# Mutating a minibinder against a DUF2987 protein

The target is a DUF2987 domain-containing protein from Asticcacaulis, and the sequence shown may be a single domain of it.

Target sequence: MTFAKAAAAALPLVLMASTALAETKNIAAEKLFPFLETYYGIPANQRDQFSIAYFYQFDSLDKKRVSLVLKGPSGDKPLSIAASGRVSPLPTAADLKAKREIAFTAPKDGKMGIDIQLIPNLAPDVSMDAVPLAMAVKQARDGAKKAAGLFSLAVPDYKAVCFEGAKSGTLATKSGKILTLKLQTSGKAPAPCFFPADAADATRITLDRTPTAMFIVPKQK

Starting design, an 89-residue minibinder: MDEEKKKLWELLKFLVKILYDLLEKSGKDKDFVEKLYAAVENGDEEEVYNVLSDYFQDFLFDDDFDDESTKIVQLLFQAVYYLSKIFKN

Every structure and effect described here is computed, and none comes from a binding measurement.

The binder sits mainly on its third and fourth helices. Helix 3 lays F56, L60 and F61 against target residues that include I27, L32, F104, M112 and I114. Helix 4 and part of helix 1 meet the target's F151 to P156 stretch, while the binder's C-terminal end lies along the target's tail, near P218 and K221.

## L to E at position 60 and Y to N at position 82

The binder's L60, in helix 3, rests on target K31, L32 and F104, and its backbone hydrogen-bonds to K31. Its Y82, in helix 4, touches target A154, V155, P156 and P218 and hydrogen-bonds to the D157 backbone.

Predicted affinity decreases sharply, and the mutant cannot be placed reliably. Adding a charge at one hydrophobic patch and removing a ring from another could each be costly, but their effects cannot be separated here.

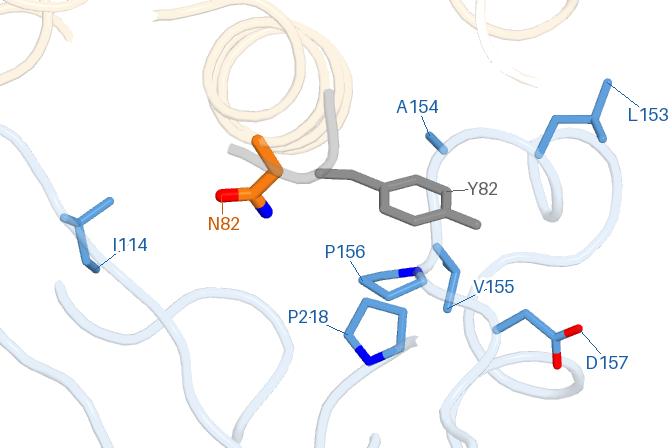
Y to N at position 82, laid onto the earlier design's pose near target A154, V155, P156 and P218, with the old side chain gray, the new one orange and target residues blue. Only one of the repeated predictions is pictured each time, with dashes for its possible hydrogen bonds; a bond that most other predictions lack is treated as absent in the text.

## S to D at position 53

The binder's S53, in helix 3, only grazes target K111 and M112.

Predicted affinity is essentially unchanged. D53 touches target F3, and binder D67 gains a salt bridge to target K99 but approaches the like-charged E30. Several helix 3 contacts disappear, so gains and losses may cancel.

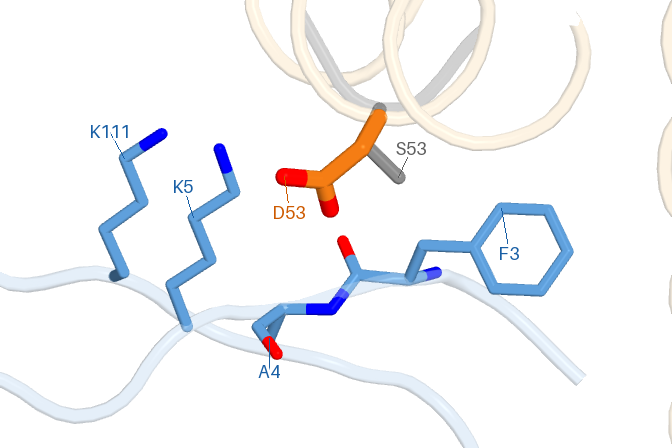
S to D at position 53 near target F3, A4, K5 and K111, with the old binder laid onto the new pose.

## L to F at position 60

This mutation puts a ring in place of the binder leucine that lies against target K31, L32 and F104.

The result is a decrease in predicted affinity, with no trustworthy pose. Phenylalanine is hydrophobic too, so the site probably also selects for leucine's size and shape.

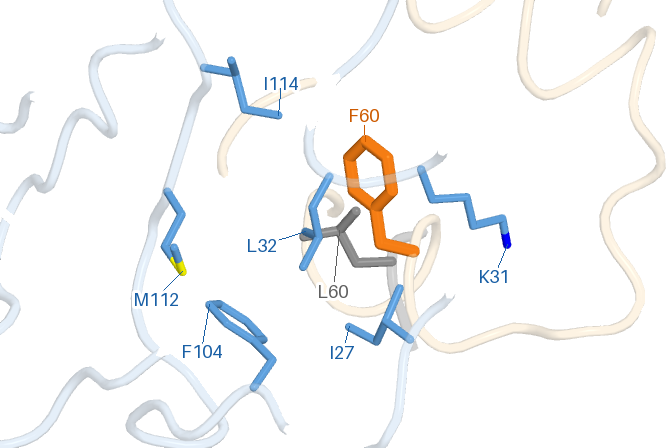
L to F at position 60 among target K31, L32, F104 and M112.

## F to I at position 61

The binder's F61, at the end of helix 3, covers target E23, K25, I27 and F104.

Predicted affinity decreases greatly, and the binding mode becomes uncertain. A flat ring can span both hydrophobic residues and the carbon stems of charged ones, an area that isoleucine likely cannot cover.

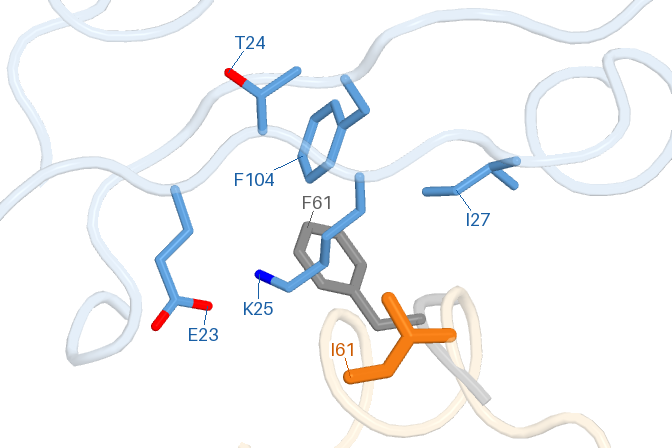
F to I at position 61 beside target E23, K25, I27 and F104.

## L to I at position 15

In helix 1, the binder's L15 leans on target F151.

This mutant's predicted affinity decreases, and no dependable pose emerges. Isoleucine branches closer to the backbone, which might disturb either that contact or the packing of the binder's own helices.

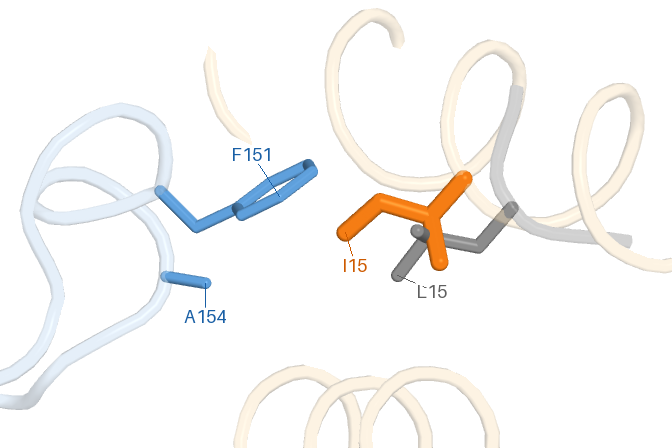
L to I at position 15 near target F151 and A154.

## S to R at position 84

The binder's S84, in helix 4, has no consistent contact with the target.

Predicted affinity increases greatly, making this the best design so far. R84 has no consistent contact either, but the pose shifts. Binder K71 and Q74 now reach target F35, and S53 replaces D54 in packing on target K111, while the contacts with target L153 from L11 and target Y56 from F56 are lost. Arginine favors helices more than serine does and might act indirectly, but its contacts do not explain the gain.

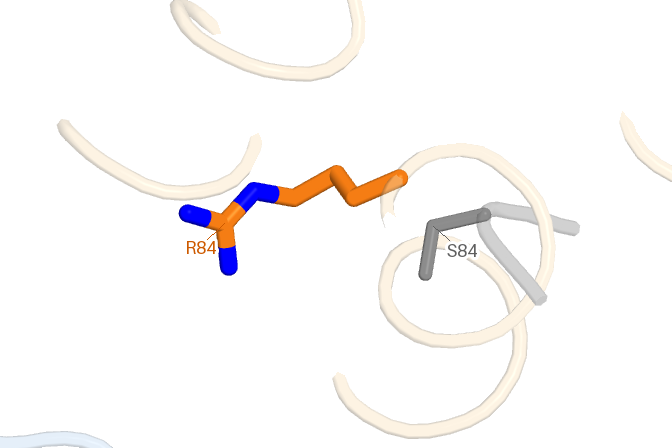
S to R at position 84, with no target residue close enough to be drawn.

## I to L at position 86

In the best design so far, I86 of helix 4 touches target Q220 and forms a backbone hydrogen bond with it.

With leucine, predicted affinity decreases. L86 lies on target P218 instead, and binder Q74 loses touch with target I114. A side chain that branches right beside the backbone may fit the target's tail better.

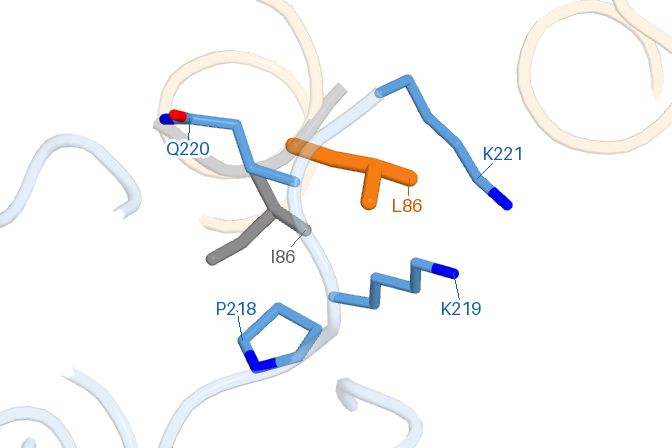
I to L at position 86 along target P218 to K221, with the old binder laid onto the new pose.

## K to Q at position 85 and N to W at position 89

The binder's K85, in helix 4, brushes target T185, S186 and G187. Its terminal N89 has no regular partner.

A large decrease in predicted affinity follows. Q85 meets target P218, while W89 finds nothing lasting. The pose moves, giving up both recently gained contacts with target F35 and a backbone hydrogen bond between binder S53 and target M112. Those losses may matter, but neither mutation can be singled out.

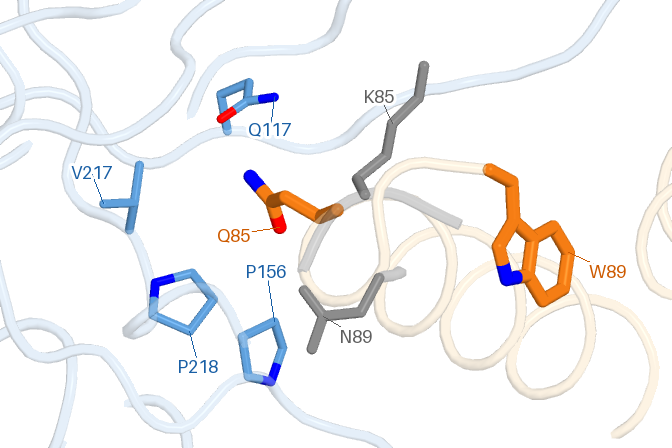
K to Q at position 85 and N to W at position 89, with target Q117, P156, V217 and P218 and the old binder laid onto the new pose.

## D to A at position 54

In the best design so far, D54 of helix 3 forms a salt bridge with target K111.

Predicted affinity holds about level. A54 hardly reaches K111, and binder N50 also loses its hydrogen bond to that lysine. The bridge seems dispensable, as charge pairs often are when water competes for them.

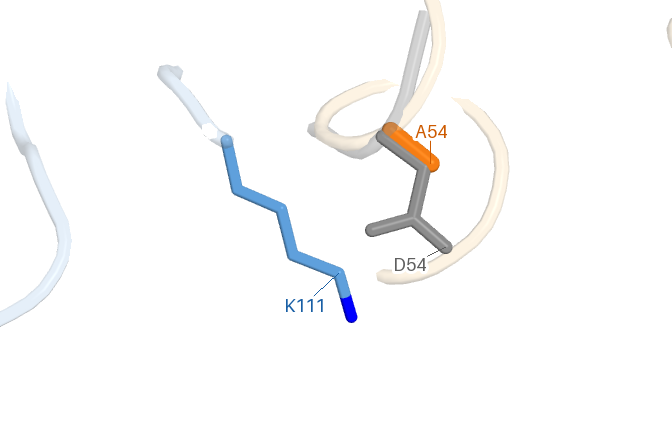
D to A at position 54 beside target K111.

## M to E at position 1 and L to F at position 52

The binder's M1 makes no lasting target contact, and L52, in helix 3, only skims target M112.

Together these mutations decrease predicted affinity steeply. Neither new residue holds the target, and the pose shifts, with binder N50 and S53 losing contacts to target K111 and M112. A larger residue at 52 could distort the binder's core, though the pair leaves the cause unresolved.

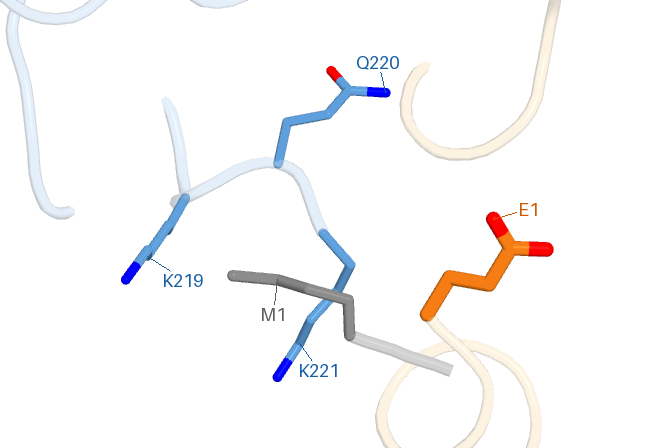
M to E at position 1 near target K219, Q220 and K221.

## F to H at position 77

The binder's F77, in helix 4, lies over target G113 and I114.

Predicted affinity decreases by a wide margin, and the mutant has no convincing placement. Glycine's lack of a side chain leaves room for a ring on this strand, but histidine's smaller, polar ring probably suits the nonpolar surface poorly.

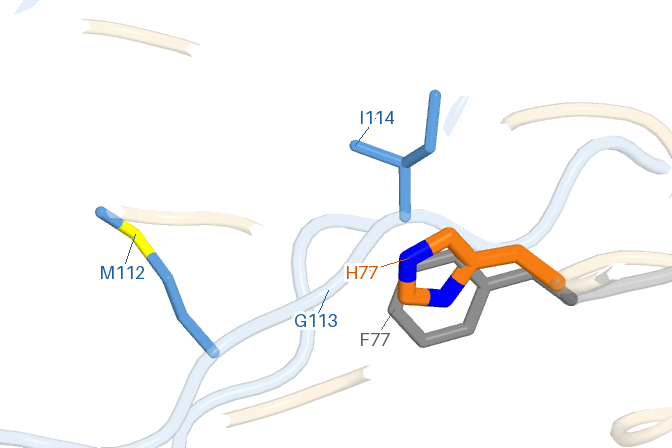
F to H at position 77 over target M112, G113 and I114.

## F to V at position 61

Here valine replaces the binder ring that spans target E23, K25, I27 and F104.

The decrease in predicted affinity is large. V61 keeps K25 and I27 but reaches neither E23 nor F104, and binder D63 loses its salt bridge to K25. Together with the isoleucine mutant, this suggests that the site needs a broad side chain.

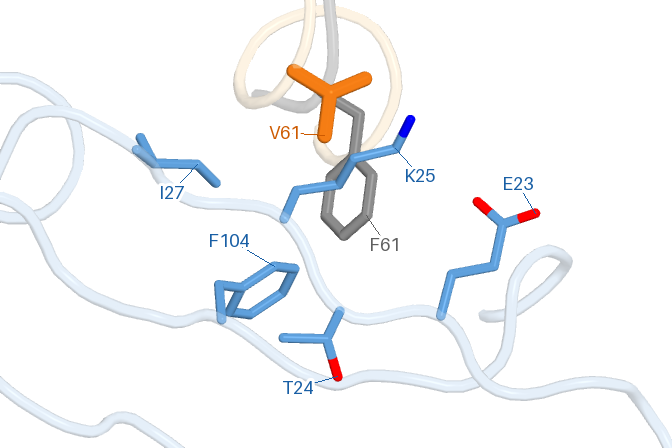
F to V at position 61 beside target E23, K25, I27 and F104.

## N to Q at position 50

The binder's N50, in helix 3, hydrogen-bonds to target K111.

Little changes in predicted affinity. Q50 makes the same bond, probably because a flexible lysine can accommodate an amide one carbon longer.

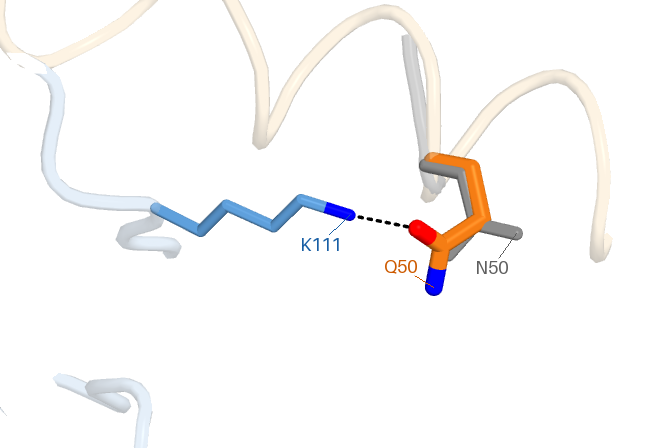
N to Q at position 50 beside target K111.

## Y to H at position 81

The binder's Y81, in helix 4, rests on target D115 and Q117.

Predicted affinity stays about the same. H81 touches and hydrogen-bonds to both, while binder L60 and D62 lose backbone bonds to target K31. Polar neighbors likely explain why histidine is tolerated here but not at 77. Extra hydrogen bonds need not bring a net gain.

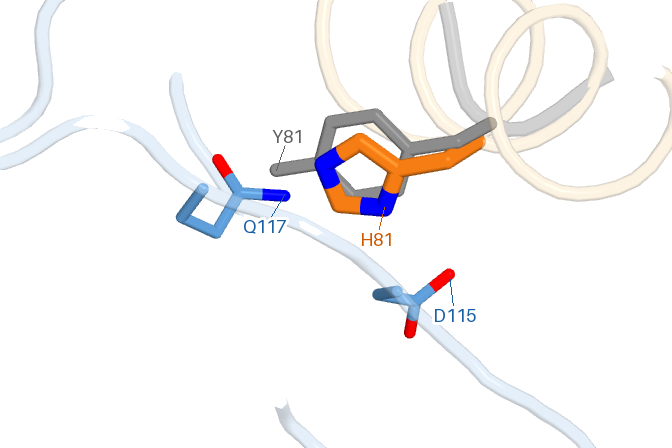
Y to H at position 81 against target D115 and Q117.

## D to T at position 66

The binder's D66 lies in the loop before helix 4, without a steady target partner.

Predicted affinity increases, and this mutant becomes the best design so far. T66 also stays clear of the target. However, binder D67 gains a salt bridge to target K31, Q74 bonds to that residue's backbone, and F56 regains target Y56, although some other contacts with K111 and K31 are lost. Removing one charge from this acidic loop may let it settle differently.

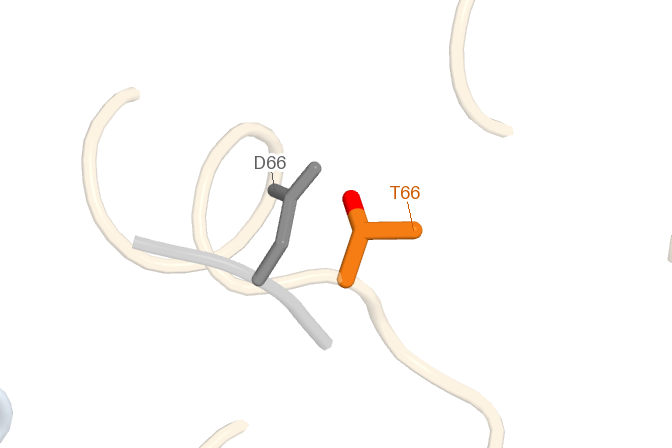
D to T at position 66, with no target residue near enough to be drawn.

## F to Y at position 56 and I to V at position 86

The binder's F56, in helix 3, nestles against target Y56, M112, G113 and I114. Its I86 has a backbone hydrogen bond with target Q220.

The pair increases predicted affinity and gives a new best design so far. The binder's Y56 keeps most of the ring contacts and adds a hydrogen bond to the target's Y56. V86, branched beside the backbone like isoleucine, touches target P218 and K221 and pairs backbones with K221, which also gains salt bridges from binder D2 and E4. Either mutation, or both, could be responsible.

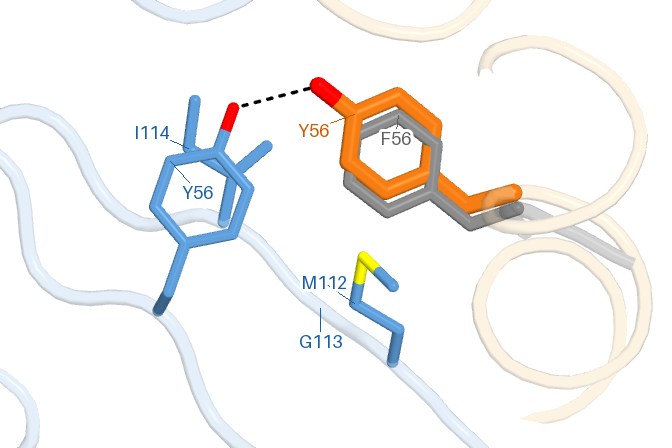
F to Y at position 56 among target Y56, M112, G113 and I114.

## Q to F at position 78

The binder's Q78, in helix 4, touches target I116 and hydrogen-bonds to its backbone.

Predicted affinity decreases substantially. F78 reaches target I116, V155 and P156 but cannot make that bond. The hydrogen bond between the two tyrosines also goes, as does binder D67's bridge to target K31. The added hydrophobic contact probably cannot make up for leaving a backbone polar group without its partner.

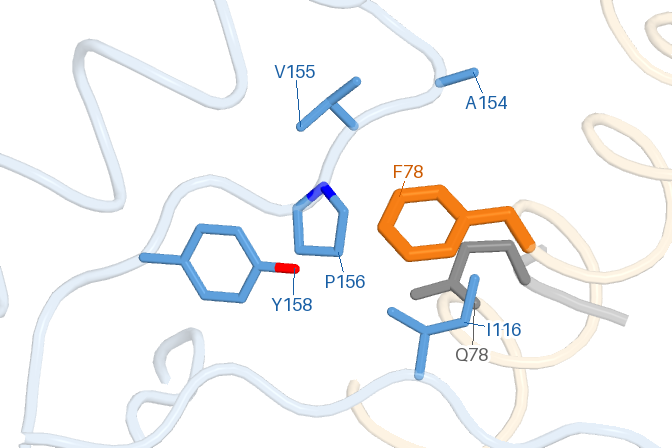
Q to F at position 78 near target I116, V155 and P156.

## The final design

The best design overall carries S to R at position 84, D to T at position 66, F to Y at position 56 and I to V at position 86. Its predicted affinity is far higher than the starting design's, and its interface is modelled with confidence.

Final sequence: MDEEKKKLWELLKFLVKILYDLLEKSGKDKDFVEKLYAAVENGDEEEVYNVLSDYYQDFLFDDDFTDESTKIVQLLFQAVYYLRKVFKN

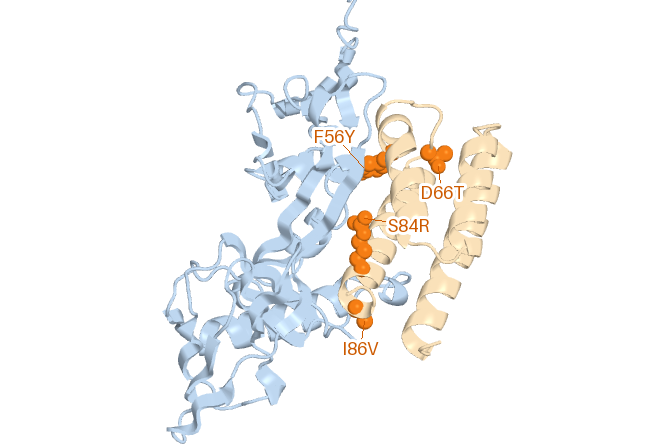
The whole final complex, with the target pale blue, the binder pale orange and side chains that differ from the start as orange spheres.

## What this target wants from a binder

The predictions favor a hydrophobic center with well-matched shapes: leucine at binder position 60 against target K31 and L32, phenylalanine at 61 over I27 and F104, and phenylalanine at 77 over G113 and I114. They also favor leucine at 15 and a glutamine at 78 that bonds to the target's I116 backbone. Tyrosine at 56 and valine at 86 are supported only as a pair, and tyrosine at 82 was replaced only alongside another mutation.

Arginine at 84 and threonine at 66 improve predicted affinity without steady target contact, so positions off the interface deserve attention too. Binder positions 50, 53, 54 and 81 tolerate the substitutions tried.

The predictions argue against shrinking the ring at 61, enlarging 60, making 77 polar, using leucine at 86, or trading the hydrogen bond at 78 for hydrophobic bulk.